# Nanobody substitutions against a TonB family protein

The target was a TonB family protein from Oxalobacteraceae.

Target sequence: MFRHSSARKAALGFALACAMAGCAPLSGAQHDAGGVTQKALLDFNSCAKPMYPESDLRERHQGTVALDFKVGQDGKVTASKVQHSSGFAGLDEAARVALEKCSFKPALKDGQPVEAWTVVQYVWTLG

Starting nanobody, numbered sequentially along the chain: EVQLVESGGGLVQPGGSLRLSCAASGRTSNVNAGGWYRQAPGKGRELVAGIRVSSGATGYADSVKGRFTISRDNAKNTLYLQMNSLRPEDTAVYYCAFEKVTLISGTYIFRMYWGQGTLVTVSS

Predicted structure:
């Protein structure tokens, strides 16, 4: 008659759902999820063309860089970072600097422009 | 897959002219920019001229401004480089390039396609 297993029932074990909440490093969490009804749309005409850096061209460096762009409510890129390197810092930087000049139609949340991150990849190849 | 074939290279005297052509075949949709590059013996490959497909905006390397003109035939997916007042320093293998931008699973992907090159020799 003494024991209320309420300690077990306190579902302390399922406070481990907090562990799932603590898994913020899992992919997708930094994203454009939730509430955004339209992702930012690239205006291809607005982008500067990356120039092959002379030293990387001479050494025939190639690779794909993935870039994260933070697109503001006015459709301009307000922050940029390298998500996944091409393997060569020069190629990464040349793509980042040129493509951050792209304009977008901004992302929409409930019909309103919002700031959102988007991913752009650039494939550096010499053929 | 896109394939690019350059033509129009050759031997020409200083002060002469050549017109290079770059014909694209295969899946040529979503091309957003074209360009000409050159690689002289013992040097890296440099951008000579570029053109944006939809706006027609052009840009040139300083060494060729006023002498070279890039243009595009929209109907044929063909890129041209008109080279006038040629100099020995213009001797190089010339490559055309097309840039495609595609959207795959919410990610924009920029990719370059290159031709095999055409030799231009400027010599008396």
């Amino acid at each position: 008659m003494f024991r209320h297993s309420s300690a077990r029932k306190a579902a302390l074990g399922f406070a481990l759902a907090c562990a799932m909440a603590g898994c913020a490093p899992l992919s997708g969490a930094q994203h454009d999820a939730g509430g955004v009804t339209q992702k930012a749309l690239l205006d291809f005409n607005s982008c500067a063309k990356p120039m092959y850096p002379e030293s990387d061209l001479r050494e025939r460096h190639q690779g794909t860089v993935a870039l994260d762009f933070k697109v503001g409510q006015d459709g301009k890129v307000t922050a940029s970072k390298v998500q996944h390197s091409s393997g060569f810092a020069g190629l990464d930087e040349a793509a980042r600097v040129a493509l951050e000049k792209c304009s977008f139609k901004p992302a929409l949340k409930d019909g309103q422009p919002v700031e959102a991150w988007t991913v752009v990849q650039y494939v550096w190849t010499l053929g | 897959e896109v394939q690019l074939v350059e033509s129009g290279g050759g031997l020409v005297q200083p002060g002469g002219s050549l017109r290079l052509s770059c014909a694209a075949s295969g899946r040529t949709s979503n091309v957003n920019a074209g360009g000409w590059y050159r690689q002289a013996p013992g040097k890296g490959r440099e951008l000579v001229a570029g053109i944006r497909v939809s706006s027609g905006a052009t840009g040139y390397a300083d060494s060729v401004k006023g002498r070279f003109t890039i243009s595009r035939d929209n109907a044929k997916n063909t890129l041209y480089l008109q080279m006038n007042s040629l100099r020995p320093e213009d001797t190089a293998v010339y490559y055309c390039a097309f840039e495609k931008v595609t959207l795959i699973s919410g990610t924009y992907i920029f990719r370059m396609y290159w031709g095999q090159g055409t030799l231009v020799t400027v010599s008396s």

Every structure and binding outcome here was predicted by computation, and none was measured.

## 1. Gly35 to His and Glu99 to Ser

In the starting nanobody, our first reference, Gly35 in CDR1 grazed target Lys49, while Glu99 in CDR3 grazed target Lys49 and Tyr122. The predicted effect of the pair on binding was detrimental. His35 packed against Lys49, but Ser99 only brushed it. Removing an acid beside that lysine may have been the cost.

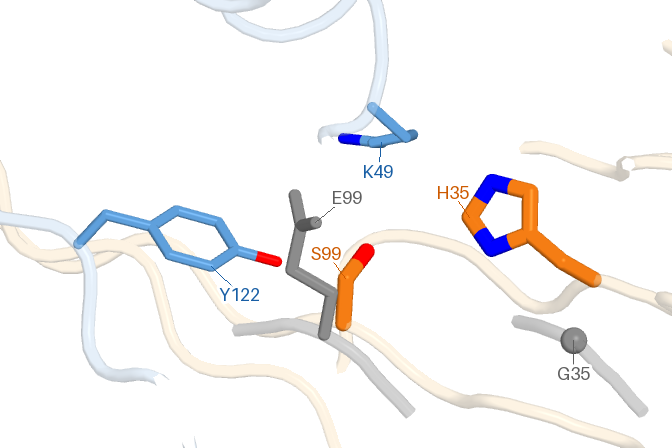
Gly35 to His and Glu99 to Ser near target Lys49 and Tyr122, with old side chains gray, new ones orange and target residues blue. Only one of the repeated predictions is pictured each time, with dashes for its possible hydrogen bonds; a bond that most other predictions lack is treated as absent in the text.

## 2. Phe110 to Leu and Arg111 to Tyr

In CDR3, Phe110 nestled among target Leu42, Cys47, Leu99, Val120 and Tyr122, its backbone paired with target Gln121 and Val123. Arg111 lay against that valine. Our calculations indicated that these substitutions disfavored complex formation. The pose shifted, with Tyr111 still on Val123. Leu110 kept the backbone bonds but packed only against Leu42 and Tyr122, suggesting that it underfilled a hydrophobic pocket.

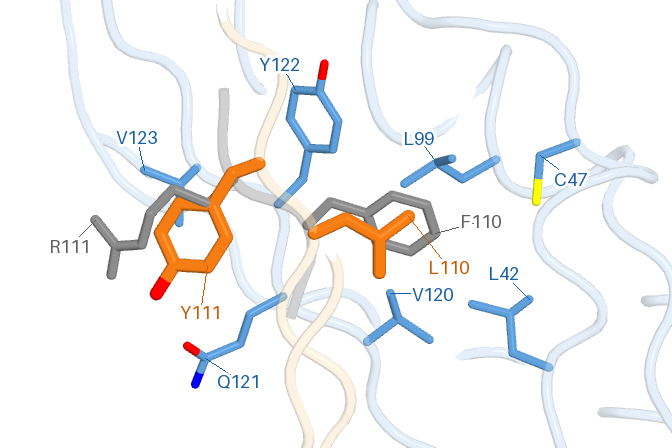
Phe110 to Leu and Arg111 to Tyr, with target Leu42, Tyr122 and Val123.

## 3. Ser54 to Gln and Val101 to Thr

Ser54 in CDR2 hydrogen-bonded to target Asn45, and Val101 in CDR3 rested on target Phe44. For this candidate, expected binding was on par with that of the reference, which stayed. Gln54 traded the hydrogen bond for packing against Asn45, and Thr101, shaped much like valine, kept the Phe44 contact.

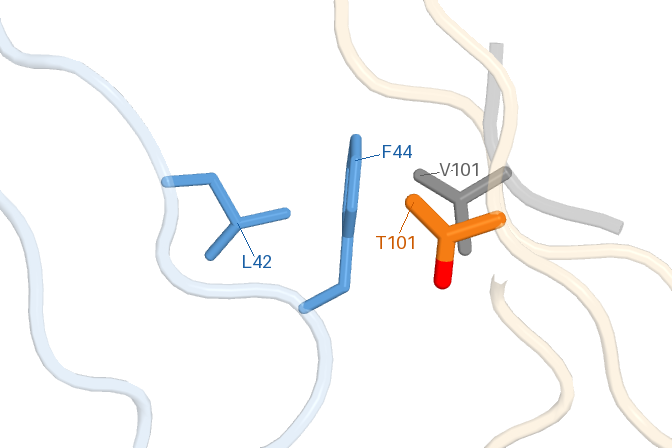
Val101 to Thr beside target Leu42 and Phe44.

## 4. Tyr108 to Arg and Arg111 to Gly

Tyr108 in CDR3 packed against target Leu42, Phe44 and Val120 and hydrogen-bonded to the target backbone at Leu42, Val119 and Gln121. Arg111 covered target Val123. Predicted binding went down sharply, and the candidate could not be placed reliably. A charge on a hydrophobic patch and a flexible glycine in a paired strand could each have contributed.

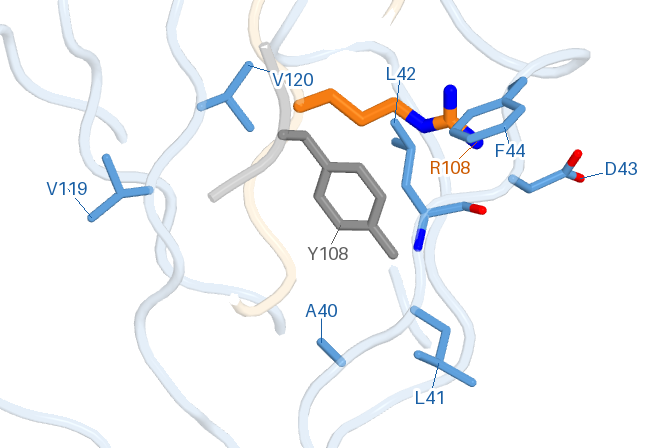
Tyr108 to Arg, laid onto the reference pose, near target Leu42, Phe44 and Val120.

## 5. Gly35 to Asp and Ser55 to Thr

Gly35 scarcely reached target Lys49, and Ser55 in CDR2 skimmed target Asn45. Built from the reference, this candidate was modelled as the stronger binder and became the new reference. Asp35 packed against Lys49 and formed a salt bridge, while Thr55 made no lasting contact. The charge pair was the likelier explanation, although neither substitution was tried alone.

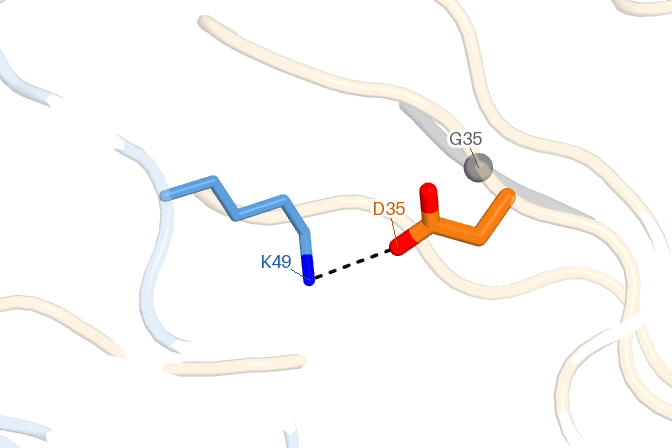
Gly35 to Asp beside target Lys49.

## 6. Asn32 to Gln and Phe110 to Lys

Asn32 in CDR1 leaned on target Phe44, and Phe110 filled the hydrophobic pocket. The computed effect on binding was severely detrimental. No dependable pose emerged, but burying a lysine among nonpolar side chains seemed a more probable cause than lengthening an amide.

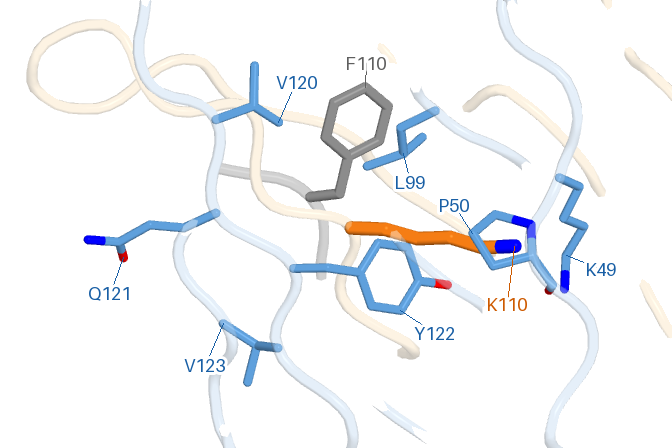
Phe110 to Lys, laid onto the reference pose, near target Leu99, Val120 and Tyr122.

## 7. Ala33 to Phe and Arg52 to Phe

Ala33 in CDR1 touched target Lys49, and Arg52 in CDR2 hydrogen-bonded to the backbone of target Cys47. Our calculations indicated that the pair favored complex formation, and both were carried into the new reference. The two rings packed against Lys49, which binder Glu99 no longer did, and Phe33 also reached target Pro50. Aromatic faces probably suited the lysine's aliphatic stem, and removing a nearby positive charge may have helped.

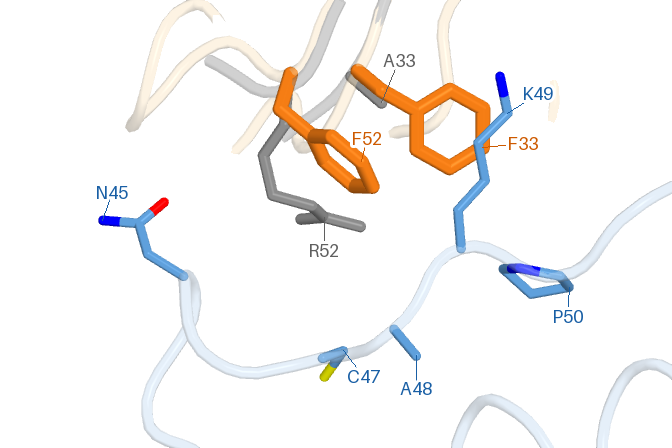
Ala33 to Phe and Arg52 to Phe around target Cys47, Lys49 and Pro50.

## 8. Asn30 to Ser and Arg111 to Glu

Asn30 in CDR1 sat against target Phe44, and Arg111 against target Val123. Here, expected binding was far weaker than the reference's. Ser30 made no persistent contact, and although Glu111 stayed on Val123, the pose moved, separating Phe33 from target Pro50 and Phe52 from target Lys49. Either the shorter side chain or the charge reversal could have been responsible.

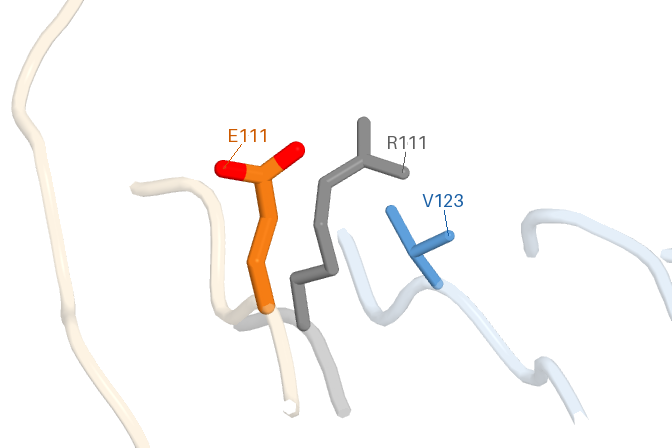
Arg111 to Glu beside target Val123.

## 9. Phe33 to Val and Phe52 to Lys

Both binder rings lay against target Lys49, with Phe33 also on target Pro50. With these replacements, computed binding went down. Val33 reached only Lys49, and Lys52 hydrogen-bonded to the target backbone at Asn45 and Cys47. This resembled the starting arrangement, again suggesting that aromatic packing was worth more here than a cation's hydrogen bonds.

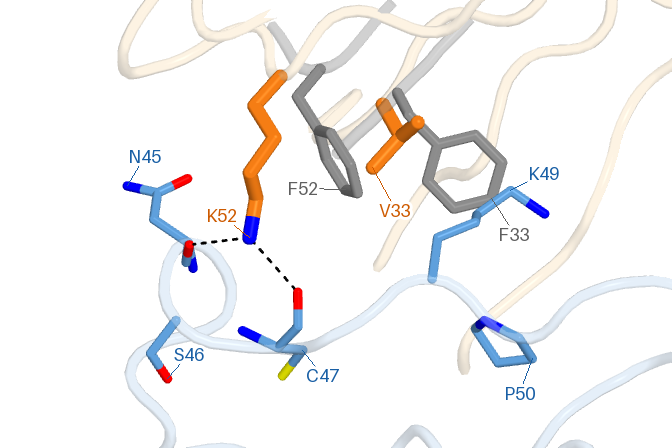
Phe33 to Val and Phe52 to Lys, with target Asn45, Cys47, Lys49 and Pro50.

## 10. Asp35 to Tyr and Glu99 to Phe

Asp35 held the salt bridge to target Lys49, while Glu99 packed against and hydrogen-bonded to target Tyr122. The resulting candidate was predicted to be much the weaker binder. Tyr35 and Phe99 packed against the same partners without the polar bonds, and contacts with target Phe44, Asn45 and Pro50 were lost elsewhere. Leaving Lys49 without an acid probably hurt, as might the added bulk.

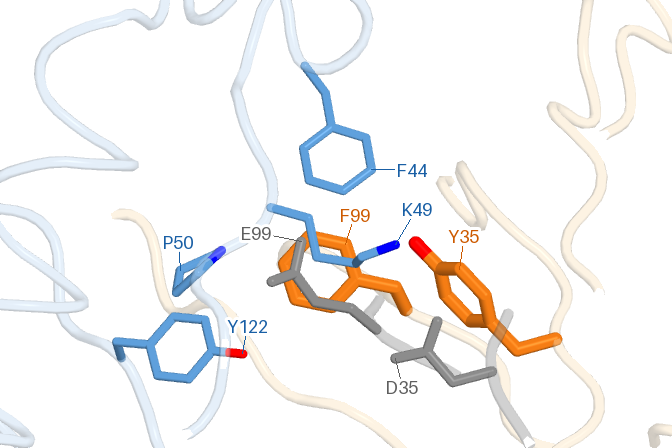
Asp35 to Tyr and Glu99 to Phe near target Lys49 and Tyr122.

## 11. Asp35 to Tyr and Val101 to Trp

Asp35 paired with target Lys49, and Val101 touched target Phe44. The effect on predicted binding was strongly detrimental. Tyr35 hydrogen-bonded to the backbone of target Pro50, and Trp101 stayed on Phe44. Binder Asn30 lost Phe44, while Phe52 left Lys49 for target Phe44 and Asn45. Two large rings may have crowded their neighbors, compounding the loss of the salt bridge.

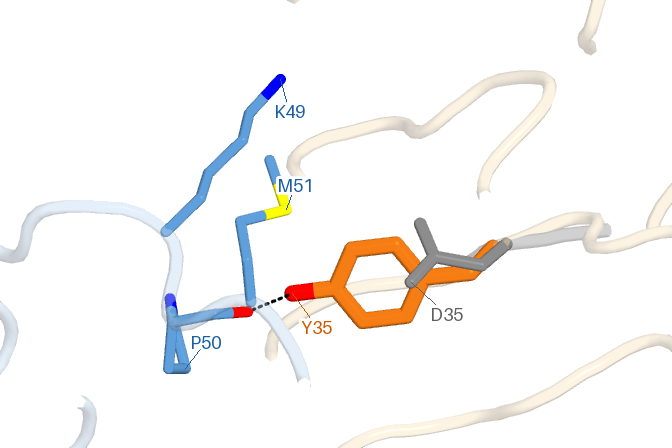
Asp35 to Tyr beside target Lys49, Pro50 and Met51.

## 12. Phe110 to Glu and Met112 to Trp

Phe110 occupied the pocket, whereas Met112, also in CDR3, only brushed target Tyr122, Val123 and Thr125. The calculations indicated that this pair heavily disfavored complex formation, and they gave no trustworthy pose. As with lysine, a buried charge at 110 was the obvious suspect, though the tryptophan could not be cleared.

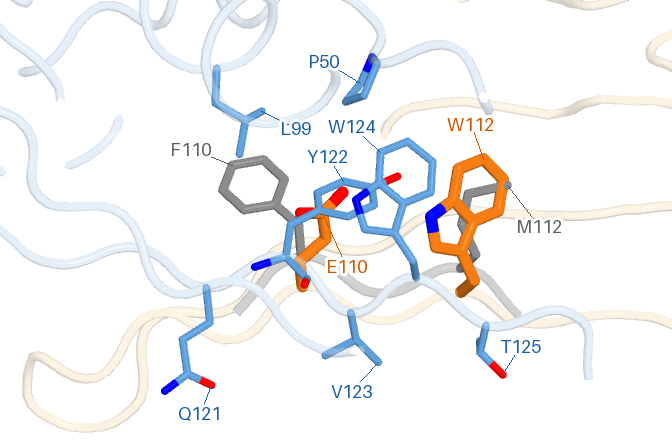
Phe110 to Glu and Met112 to Trp, laid onto the reference pose, near target Leu99, Tyr122 and Thr125.

## 13. Phe110 to Tyr and Arg111 to Gln

The pocket around Phe110 included target Cys47, and Arg111 rested on target Val123. Binding was expected to be far weaker than the reference's. Tyr110 kept every partner except Cys47, and Gln111 kept Val123, but contacts with target Lys49, Pro50 and Gly127 dropped away elsewhere. The pocket may have tolerated a hydroxyl poorly, or the arginine may have mattered more than its contact suggested.

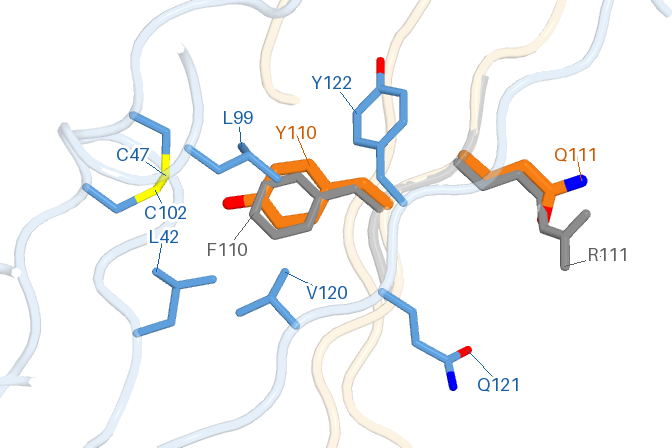
Phe110 to Tyr and Arg111 to Gln, with target Leu42, Cys47, Leu99 and Tyr122.

## 14. Glu99 to Leu and Val101 to Leu

Glu99 hydrogen-bonded to target Tyr122, and Val101 met target Phe44. Predicted binding stayed about level, and the reference was retained. The new leucines packed against those same residues. The hydrogen bond thus looked dispensable, as did the charge at binder position 99, perhaps because Asp35 remained available to target Lys49.

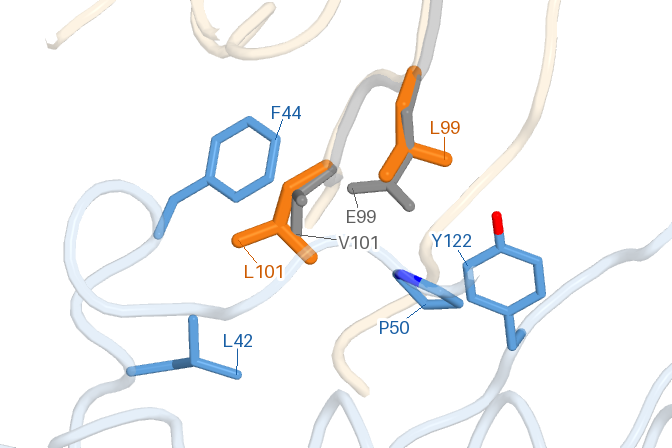
Glu99 to Leu and Val101 to Leu near target Phe44 and Tyr122.

## 15. Asn30 to Ser and Val31 to Tyr

Asn30 packed against target Phe44, which its CDR1 neighbor Val31 only grazed. This candidate was modelled as a much weaker binder than the reference. Neither new residue held a target contact, and framework Arg45 came off target Leu57. Serine at 30 had again accompanied a steep decline, though these modest contact changes did not fully explain its size.

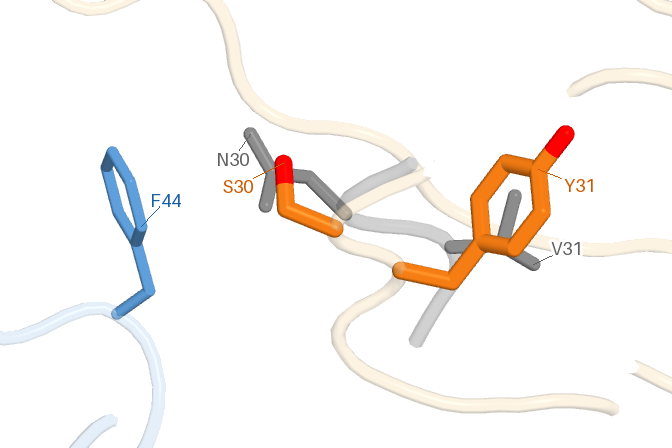
Asn30 to Ser and Val31 to Tyr beside target Phe44.

## 16. Phe33 to Tyr and Arg111 to Asn

Phe33 spanned target Lys49 and Pro50, and Arg111 lay on target Val123. The modelled effect on binding was detrimental. Tyr33 retained only Lys49, while Asn111 still touched Val123. The contacts offered no clear cause, and either the added hydroxyl or the missing arginine could have mattered.

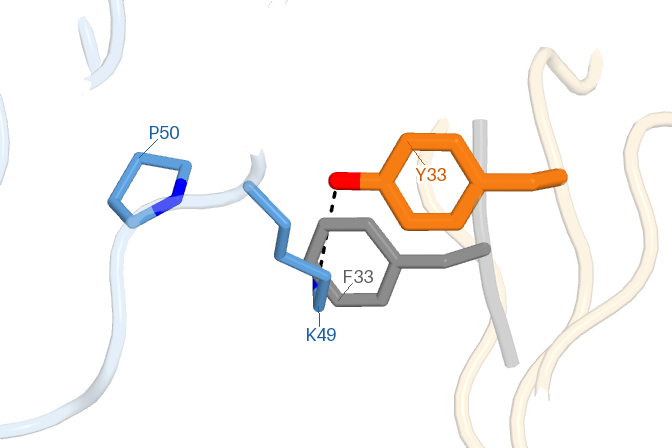
Phe33 to Tyr beside target Lys49 and Pro50.

## 17. Asn32 to Tyr and Asp35 to Gly

In this reference, Asn32 only skimmed target Phe44, and Asp35 formed the salt bridge to target Lys49. Our calculations indicated that the pair favored complex formation, and it became the reference. Tyr32 packed against Phe44. Gly35 made no stable contact and Phe33 lost target Pro50, but binder Glu99 took over the salt bridge. The design probably benefited from adding aromatic packing while keeping the lysine paired.

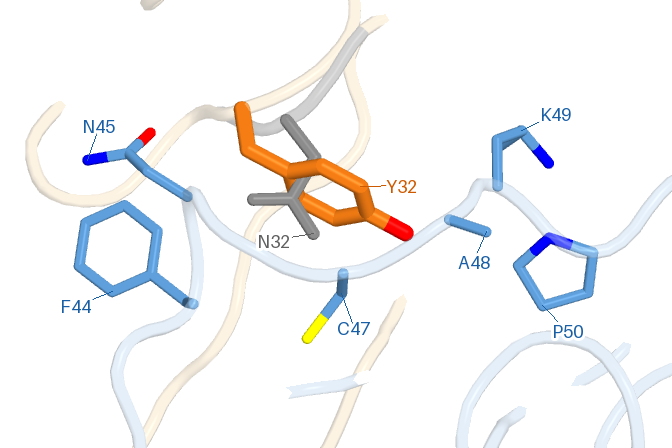
Asn32 to Tyr near target Phe44, Asn45 and Lys49.

## 18. Asn30 to Ile and Tyr108 to Leu

Asn30 touched target Phe44. Tyr108 packed against target Leu41 and Leu42 and hydrogen-bonded to the target backbone at Leu42 and Gln121. Expected binding was far weaker than the reference's. Ile30 kept Phe44, whereas Leu108 lost the Leu41 contact and the hydrogen bond to Leu42. That pointed toward the tyrosine, without excluding a role for Asn30.

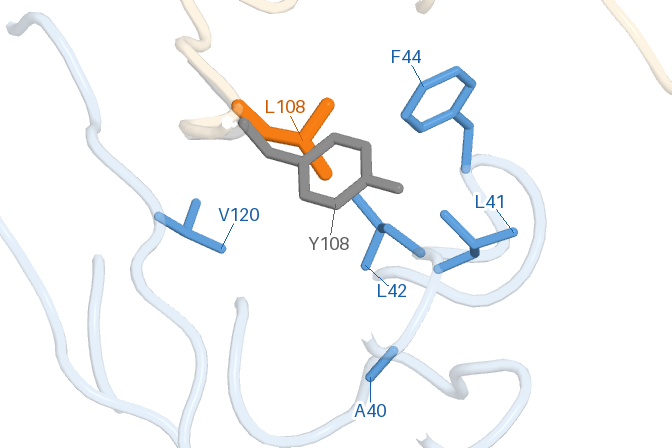
Tyr108 to Leu near target Leu41, Leu42 and Phe44.

## The best design and what the target wanted

Candidate 17 was the best overall, with a confidently modelled interface and far better predicted binding than the start. It carried Asn32 to Tyr, Ala33 to Phe, Arg52 to Phe and Ser55 to Thr, with position 35 back at glycine.

Final sequence: EVQLVESGGGLVQPGGSLRLSCAASGRTSNVYFGGWYRQAPGKGRELVAGIFVSTGATGYADSVKGRFTISRDNAKNTLYLQMNSLRPEDTAVYYCAFEKVTLISGTYIFRMYWGQGTLVTVSS

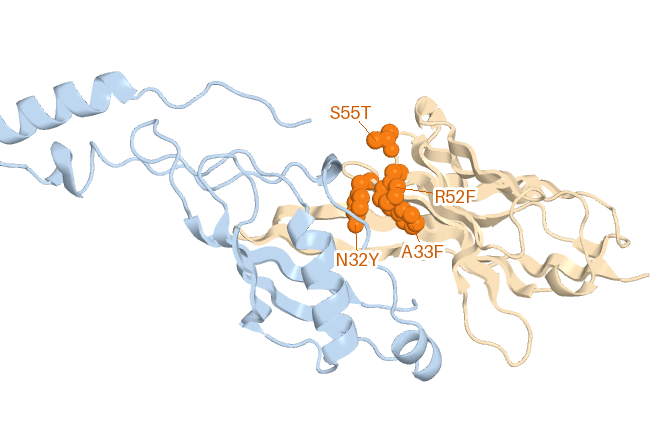
The final complex, with the target pale blue, the binder pale orange and side chains that differ from the start as orange spheres.

The predictions favored a CDR3 paired backbone to backbone with the target strand at Gln121 and Val123, with binder Phe110 in the hydrophobic pocket and Tyr108 against target Leu42. They also favored keeping Asn30 and Arg111, although neither was ever changed alone. Framework Arg45, Leu47 and Trp114 contributed contacts but were never varied.

Around target Phe44 and Lys49, the models preferred aromatic rings at binder positions 32, 33 and 52, plus an acid at 35 or 99 to pair with the lysine. Binder position 101 accepted Val, Thr or Leu. With the caveat that all substitutions came in pairs, the predictions argued against replacing either ring at 108 or 110, especially with a charge, and against bulk at 35, a cation at 52, or leaving target Lys49 without an acidic partner.